A tyrosine sits on a strand of this nitrilase/cyanide hydratase and apolipoprotein N-acyltransferase from Bacillota, with the CDR3 loop of a nanobody lying along it. The nanobody's CDR2 meets a target helix, and its framework touches the target's C-terminal tail.

Target: MRLGAAQMFITNSVATNTSTILRTAEEARLKGVDLLVFPEMCLTGYDKKTLGQPGIEEELGRALELIGSQVEKLKIGLIIGRAEFKDRKMYNAASVILPDGVKYTYYKIHLTAAEEKFFTPGTQPLSFTYNGHRFGVIICRDQNYPELARSSCPEGTSALFILSAHYYNPAEARWKLTKNRALPIARAVENHCYVLLANAVGSHIGLISLGNSLIADPEGALVALADEASETLITCDIPGEHPQLAPGDERAV

Starting nanobody: EVQLVESGGGLVQPGGSLRLSCAASGFTFSKYPLSWVRQAPGKGLEWIGRILKLGNTFYNPSLESLVTISRDNSKNTLYLQMNSLRAEDTATYYCARLAEYVQQNRDFGFDYWGQGTTVTVSS

This is the structural model for those sequences.
Amino acid sequence: MRLGAAQMFITNSVATNTSTILRTAEEARLKGVDLLVFPEMCLTGYDKKTLGQPGIEEELGRALELIGSQVEKLKIGLIIGRAEFKDRKMYNAASVILPDGVKYTYYKIHLTAAEEKFFTPGTQPLSFTYNGHRFGVIICRDQNYPELARSSCPEGTSALFILSAHYYNPAEARWKLTKNRALPIARAVENHCYVLLANAVGSHIGLISLGNSLIADPEGALVALADEASETLITCDIPGEHPQLAPGDERAV
Amino acid sequence: EVQLVESGGGLVQPGGSLRLSCAASGFTFSKYPLSWVRQAPGKGLEWIGRILKLGNTFYNPSLESLVTISRDNSKNTLYLQMNSLRAEDTATYYCARLAEYVQQNRDFGFDYWGQGTTVTVSS
Repeated sequence: MRLGAAQMFITNSVATNTSTILRTAEEARLKGVDLLVFPEMCLTGYDKKTLGQPGIEEELGRALELIGSQVEKLKIGLIIGRAEFKDRKMYNAASVILPDGVKYTYYKIHLTAAEEKFFTPGTQPLSFTYNGHRFGVIICRDQNYPELARSSCPEGTSALFILSAHYYNPAEARWKLTKNRALPIARAVENHCYVLLANAVGSHIGLISLGNSLIADPEGALVALADEASETLITCDIPGEHPQLAPGDERAV
Repeated sequence: EVQLVESGGGLVQPGGSLRLSCAASGFTFSKYPLSWVRQAPGKGLEWIGRILKLGNTFYNPSLESLVTISRDNSKNTLYLQMNSLRAEDTATYYCARLAEYVQQNRDFGFDYWGQGTTVTVSS
């Protein structure tokens, strides 16, 4: 099974971000990627004016519908960062959209102080199965919390996906790279699984993200590392099927 | 408001064929994946398969040779064609809709179920 992580620019335009996601999904499919993770908030961005606009929820619904149809057509699973509006609350979410029609949502649990002003924290870790493998999902700051990563990676997990948007002031961006590399690697070793971190690159909302999307293997070796300036796709192959394979949707029963 | 109503069950001879229908209402049928599930007497639920909004189908590998799922979006109807029926295919058959998004894998489930239709395969 081939996994991928997308490093992308994030804009204030849902339409532009959707186009980038769809184009990247097509590229990944041509490279044989079966499951592709995108950065935190990659569909919506963080612009408060955009997130506060009348009709934003309907626009996101249409974008996700288009993405869902393309997932079915291309036969590639996508893990997409976005804002989610539910019960008059807003969540920093990861949407898992699979080619077999199964969809999951994860809400970022460990918000930053700035995020707590707009987002409601999630309460539940996510672990899911697809194509004979088990996967976990966490978002950005969640990686600072080893117990959450553990809860997202029950025994036999093949990979943990981390959606990130490491936007900092230019003065901070460089020295944060060390921590933001060390933590995903530690989570890979601790949980004996691959870690795929998809990070944003470039400028957004007056901040900068320095890319460095990465893939660590279960022993903590970096098997892929993206640069700090380009949109790019990094991939890995994961071994065999998970011994706790579950057929399709029978988990509902 | 969401309703799923199965029909077409009954008594059938071994080796026979049967087509079940599921009439859907109260939601935009063409935008949702739909599934068939069965429960044999005294047993747990068994997933049969799913059809996606573009028409792609996924089947339980143990049943793949026996069943075909189709949908008619103009009639808001889901179908299950069953062939070469055996006594062990005696069950109540349900159509079901997946929850739009599942927040925790362990609580994964269908958000709406039909009442079921009973199929008896017997001489």

All structures and outcomes here come from computation, not experiment. Numbering runs sequentially along each chain, without an antibody scheme. Each round edits the working design, meaning the best one so far.

Q: If we change Val102 to Gln in the binder's CDR3, should we expect an improvement?

A: Yes, improvement is expected, and the edit is kept. Both residues form backbone hydrogen bonds with target Lys103 and Thr105 and rest against that strand tyrosine, Tyr104. Binder Phe108 loses touch with the target's own Val102. These contacts don't explain the gain.

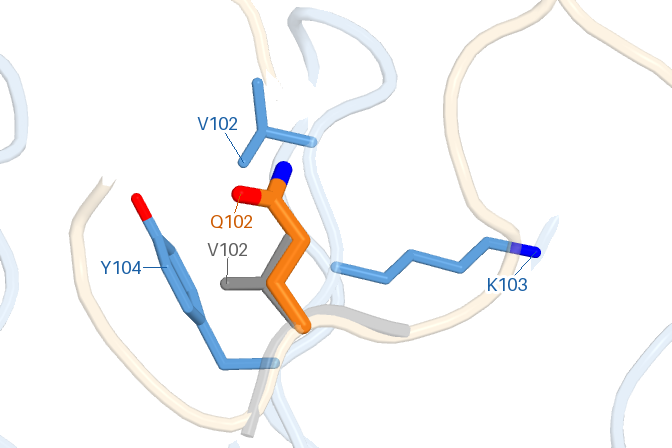
Val102 to Gln, with the old side chain gray, the new one orange, and target Val102, Lys103 and Tyr104 blue. Each close-up shows one of several predicted models, with close polar atoms joined by dashes; the text follows the consensus of the predictions, so the two can differ.

Q: Is Asn56 to Trp in CDR2, with Phe110 to Tyr in CDR3, affinity-enhancing, affinity-reducing or neutral?

A: Strongly affinity-reducing, by prediction, so neither edit stays. Asn56 was hydrogen-bonded to target Glu72 on the helix, and Phe110 lay against target Val253 in the tail. The variant cannot be placed reliably. Either a bulky indole or an added hydroxyl could be responsible.

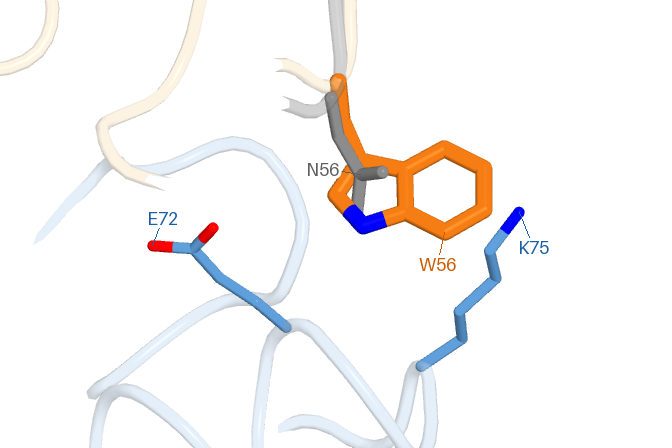
Asn56 to Trp, with target Glu72 and Lys75.

Q: Any binding benefit from Tyr101 to Leu in CDR3?

A: None. It's a large predicted liability, and Tyr101 stays. Its ring lies across target Lys103, Tyr104 and Thr105, while the leucine variant finds no dependable binding position. A smaller, branched side chain probably cannot cover the strand as a flat ring does.

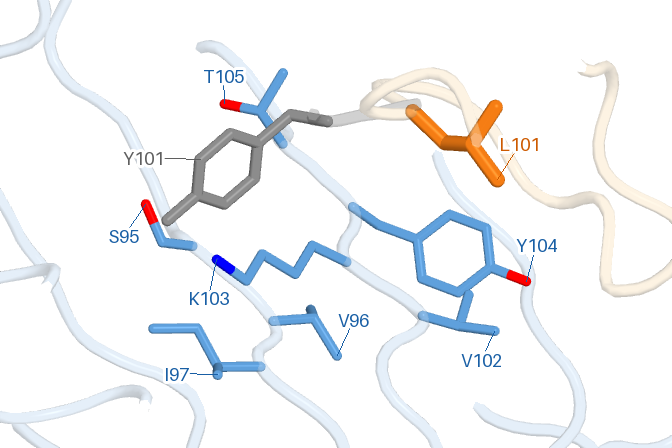
Tyr101 to Leu, overlaid on the earlier pose, with target Ser95, Ile97 and Lys103 through Thr105.

Q: Do Leu98 to Tyr and Asn105 to Phe, both in CDR3, improve complementarity?

A: No, predicted binding worsens sharply, and both are dropped. Leu98 touched target Val102, while Asn105 hydrogen-bonded to target Tyr104 and met Phe128. Two added rings may crowd the loop, but the modelled complex is too uncertain to tell.

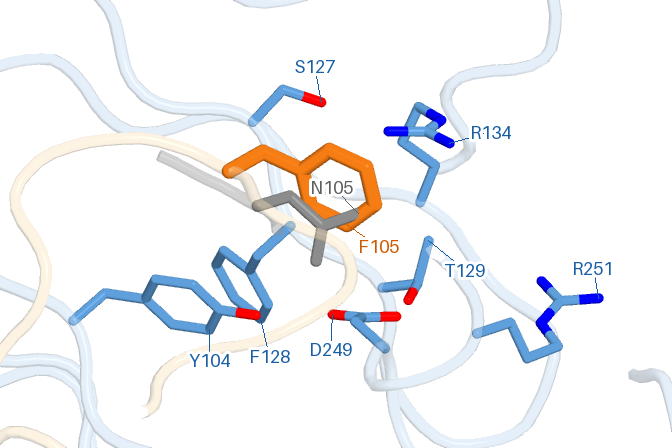
Asn105 to Phe, with target Tyr104, Ser127, Phe128 and Arg251.

Q: How is binding affected by Leu54 to Trp in CDR2, with Asn105 to Trp in CDR3?

A: It isn't, really, in the prediction, so the working design stands. Trp54 still touches target Ser69 and Glu72 and adds Gly68, but loses a backbone hydrogen bond to Glu72. Trp105 trades the hydrogen bond to target Tyr104 for packing against Val102, Tyr104 and Arg251. The nanobody shifts, and its Lys31 loses a salt bridge to target Glu65. Gains and losses may cancel.

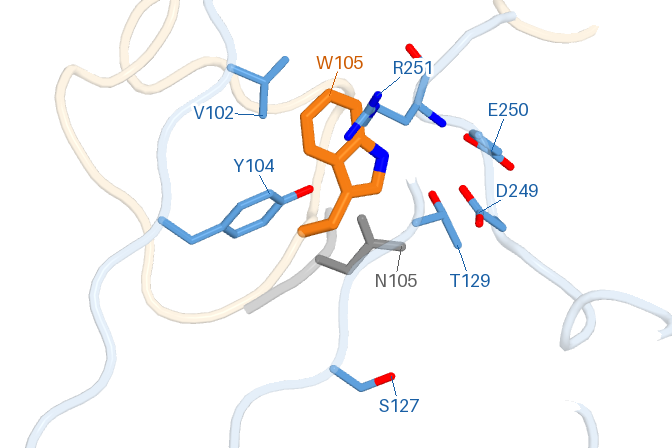
Asn105 to Trp, with target Val102, Tyr104 and Arg251.

Q: Should we expect a better binder from Asn56 to Leu and Phe58 to Asp in CDR2?

A: No, expect a steep decline, with no trustworthy pose. Neither edit is kept. Leucine's side chain cannot hydrogen-bond to target Glu72 as asparagine's did. Phe58 leaned on target Asp100 and Pro247, so aspartate there could bring like charges together. The two effects can't be separated.

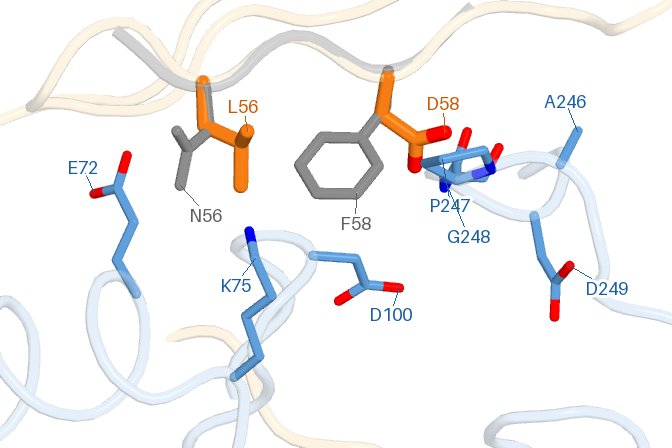
Asn56 to Leu and Phe58 to Asp, overlaid on the earlier pose, with target Glu72, Asp100 and Pro247.

Q: Does Phe108 to Trp in CDR3 enhance affinity, reduce it or leave it alone?

A: It is predicted to be neutral and is not adopted. Phe108 contacts target Arg251, Ala252 and Val253, with a backbone hydrogen bond to Ala252. Tryptophan only grazes Ala252, while binder Lys53 gains a backbone hydrogen bond to target Glu72. This particular hold on the tail seems dispensable.

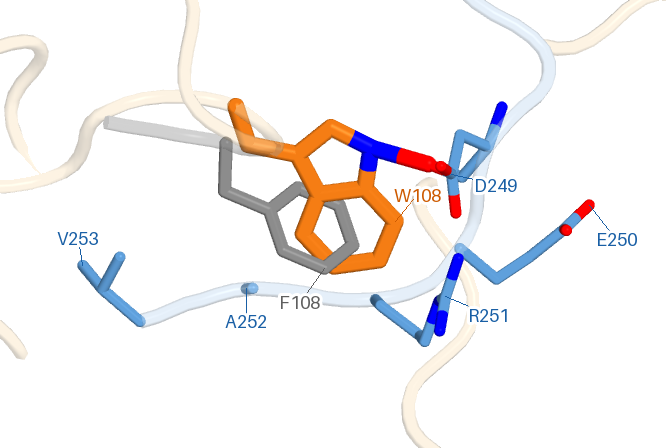
Phe108 to Trp, with target Asp249 through Val253.

Q: Is there any benefit from Gln102 to Arg in CDR3?

A: Yes, a predicted benefit, and Arg102 joins the working design. It keeps the backbone bonds to the strand and the contact with target Tyr104, and also reaches target Val102. Elsewhere, binder Leu98 lets go of that valine and the CDR2 contacts reshuffle. A long, positive side chain may suit the acidic residues of the nearby tail, though no salt bridge appears.

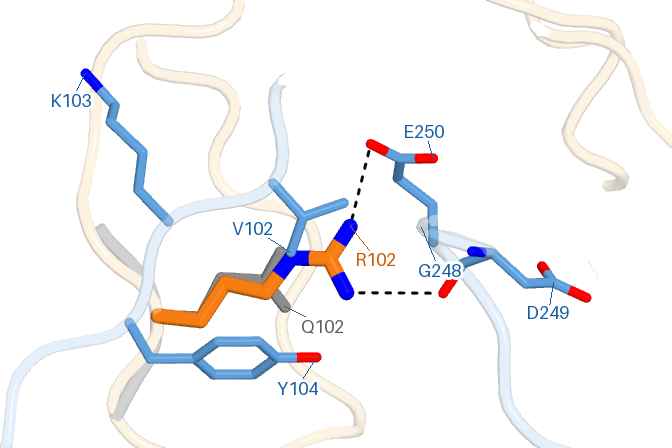
Gln102 to Arg, with target Val102, Tyr104, Asp249 and Glu250.

Q: Do Arg50 to Lys and Lys53 to Glu make CDR2 a better match for the target?

A: No, modelled binding is far worse, and both are discarded. Arg50 donated a hydrogen bond to the backbone of target Asp100, and Lys53 bonded to target Ser69 and Glu72. No convincing arrangement emerges afterward. Lysine may fall short of Asp100, or the new glutamate may be repelled by the helix's own glutamates.

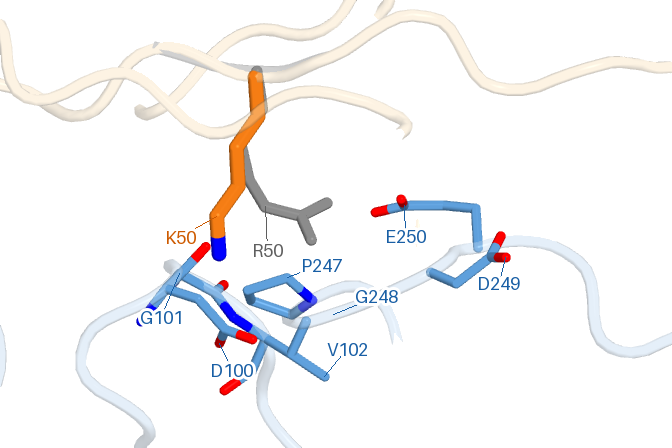
Arg50 to Lys, overlaid on the earlier pose, with target Asp100, Gly101 and Asp249.

Q: What happens to binding with Arg50 to Leu and Phe58 to Thr in CDR2?

A: It is predicted to suffer badly, so the working design is unchanged. The pair removes both the hydrogen bond to target Asp100 and the ring against target Asp100 and Pro247. Either loss could matter, and the variant's placement is uncertain.

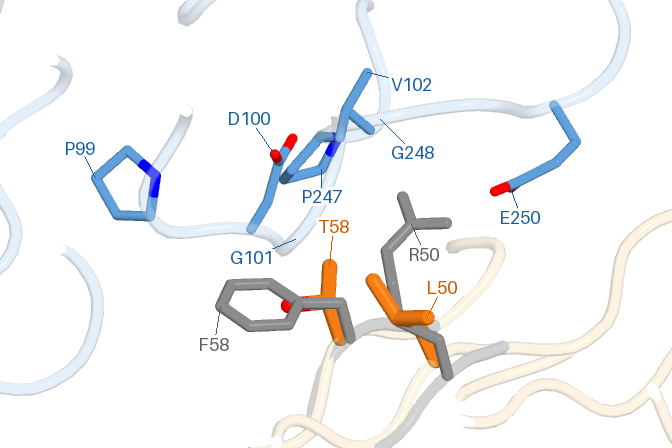
Arg50 to Leu and Phe58 to Thr, overlaid on the earlier pose, with target Asp100 and Pro247.

Q: If we introduce Glu100 to Gln and Asn105 to Pro in CDR3, should the binder improve?

A: Yes, a large improvement is expected, and both carry forward. Gln100, like the glutamate before it, only brushes target Lys103. Pro105 packs against target Tyr104 in place of a hydrogen bond. Along the loop, Arg102 swaps target Val102 for Ala252, Gln103 meets target Tyr107, and Gln104 bonds to the backbone of target Pro125. Proline may stiffen the loop usefully, though removing glutamate's charge could also contribute.

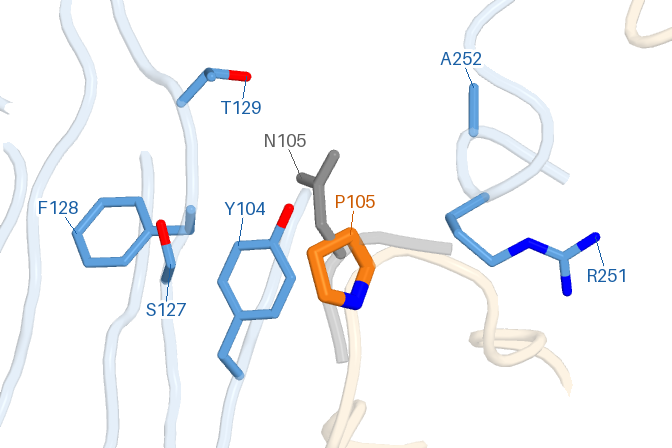
Asn105 to Pro, with target Tyr104, Ser127 and Phe128.

Q: How should we classify Pro105 to Gly in CDR3: enhancing, reducing or neutral?

A: It greatly reduces predicted affinity, so Pro105 stays. Glycine gives up the packing against target Tyr104 and makes no lasting contact, and binder Gln104 loses a hydrogen bond to target Gln124. This single edit suggests that proline's ring matters, through packing, rigidity or both.

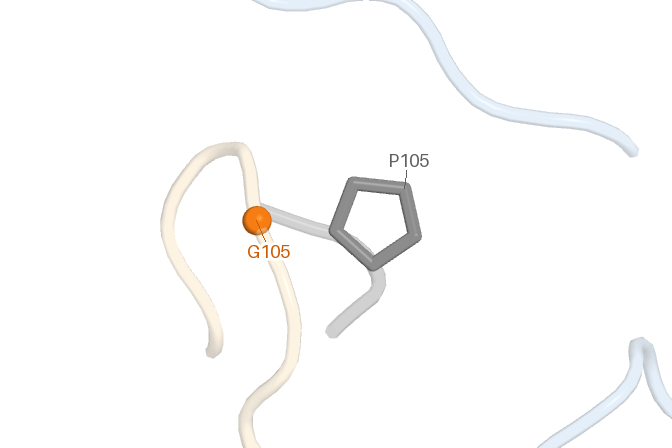
Pro105 to Gly, with the earlier binder overlaid on the new pose.

Q: Any gain from Arg102 to Lys in CDR3?

A: No predicted benefit and no harm, so Arg102 remains. Lysine preserves the backbone bonds to target Lys103 and Thr105 and the contact with Tyr104, but misses target Ala252 and Val253. Those tail contacts appear optional, and either long, positive side chain serves.

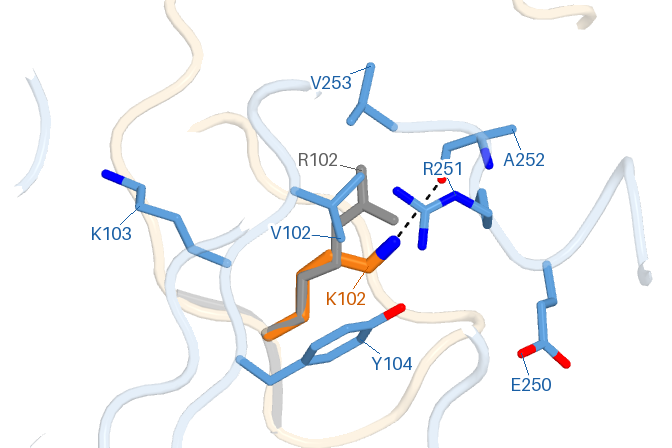
Arg102 to Lys, with target Lys103, Tyr104, Ala252 and Val253.

Q: Does Arg50 to Ile in CDR2 improve the fit at the interface?

A: No, computed binding worsens greatly, and the edit is dropped. Arg50 hydrogen-bonds to the backbones of target Asp100 and Ala252, linking a loop to the tail. Isoleucine's side chain can make neither bond, which may be why the variant has no well-defined pose.

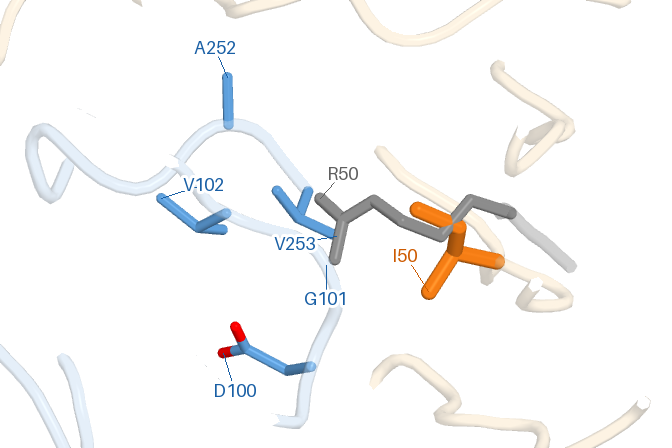
Arg50 to Ile, with target Asp100, Ala252 and Val253.

The best design carries Glu100 to Gln, Val102 to Arg and Asn105 to Pro. It is predicted to bind far better than the starting nanobody, and its interface is modelled with confidence.

Final nanobody: EVQLVESGGGLVQPGGSLRLSCAASGFTFSKYPLSWVRQAPGKGLEWIGRILKLGNTFYNPSLESLVTISRDNSKNTLYLQMNSLRAEDTATYYCARLAQYRQQPRDFGFDYWGQGTTVTVSS

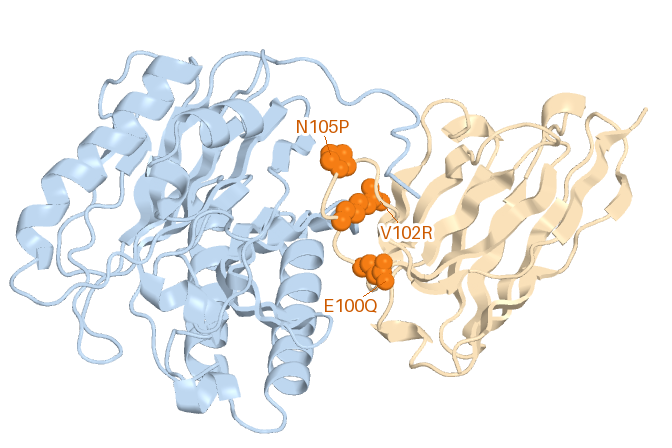
The final complex, with the target pale blue, the binder pale orange and the changed side chains as orange spheres.

So what does this target want? Along its Lys103 to Thr105 strand, the predictions favor a CDR3 with aromatic Tyr101, a long, positive residue at 102 whose backbone pairs with the strand, and Pro105 against target Tyr104. Binder Gln100 accompanies these but is untested alone. In CDR2, they favor Arg50 donating hydrogen bonds to the target backbone. Binder Lys53 and Asn56 at the helix, Phe58 at target Asp100 and Phe110 at target Val253 also look worth keeping, though that evidence comes only from paired edits.

The predictions argue against aliphatic replacements for binder Arg50, leucine at 101 and glycine at 105. Extra aromatic bulk brings no predicted gain in any variant tried.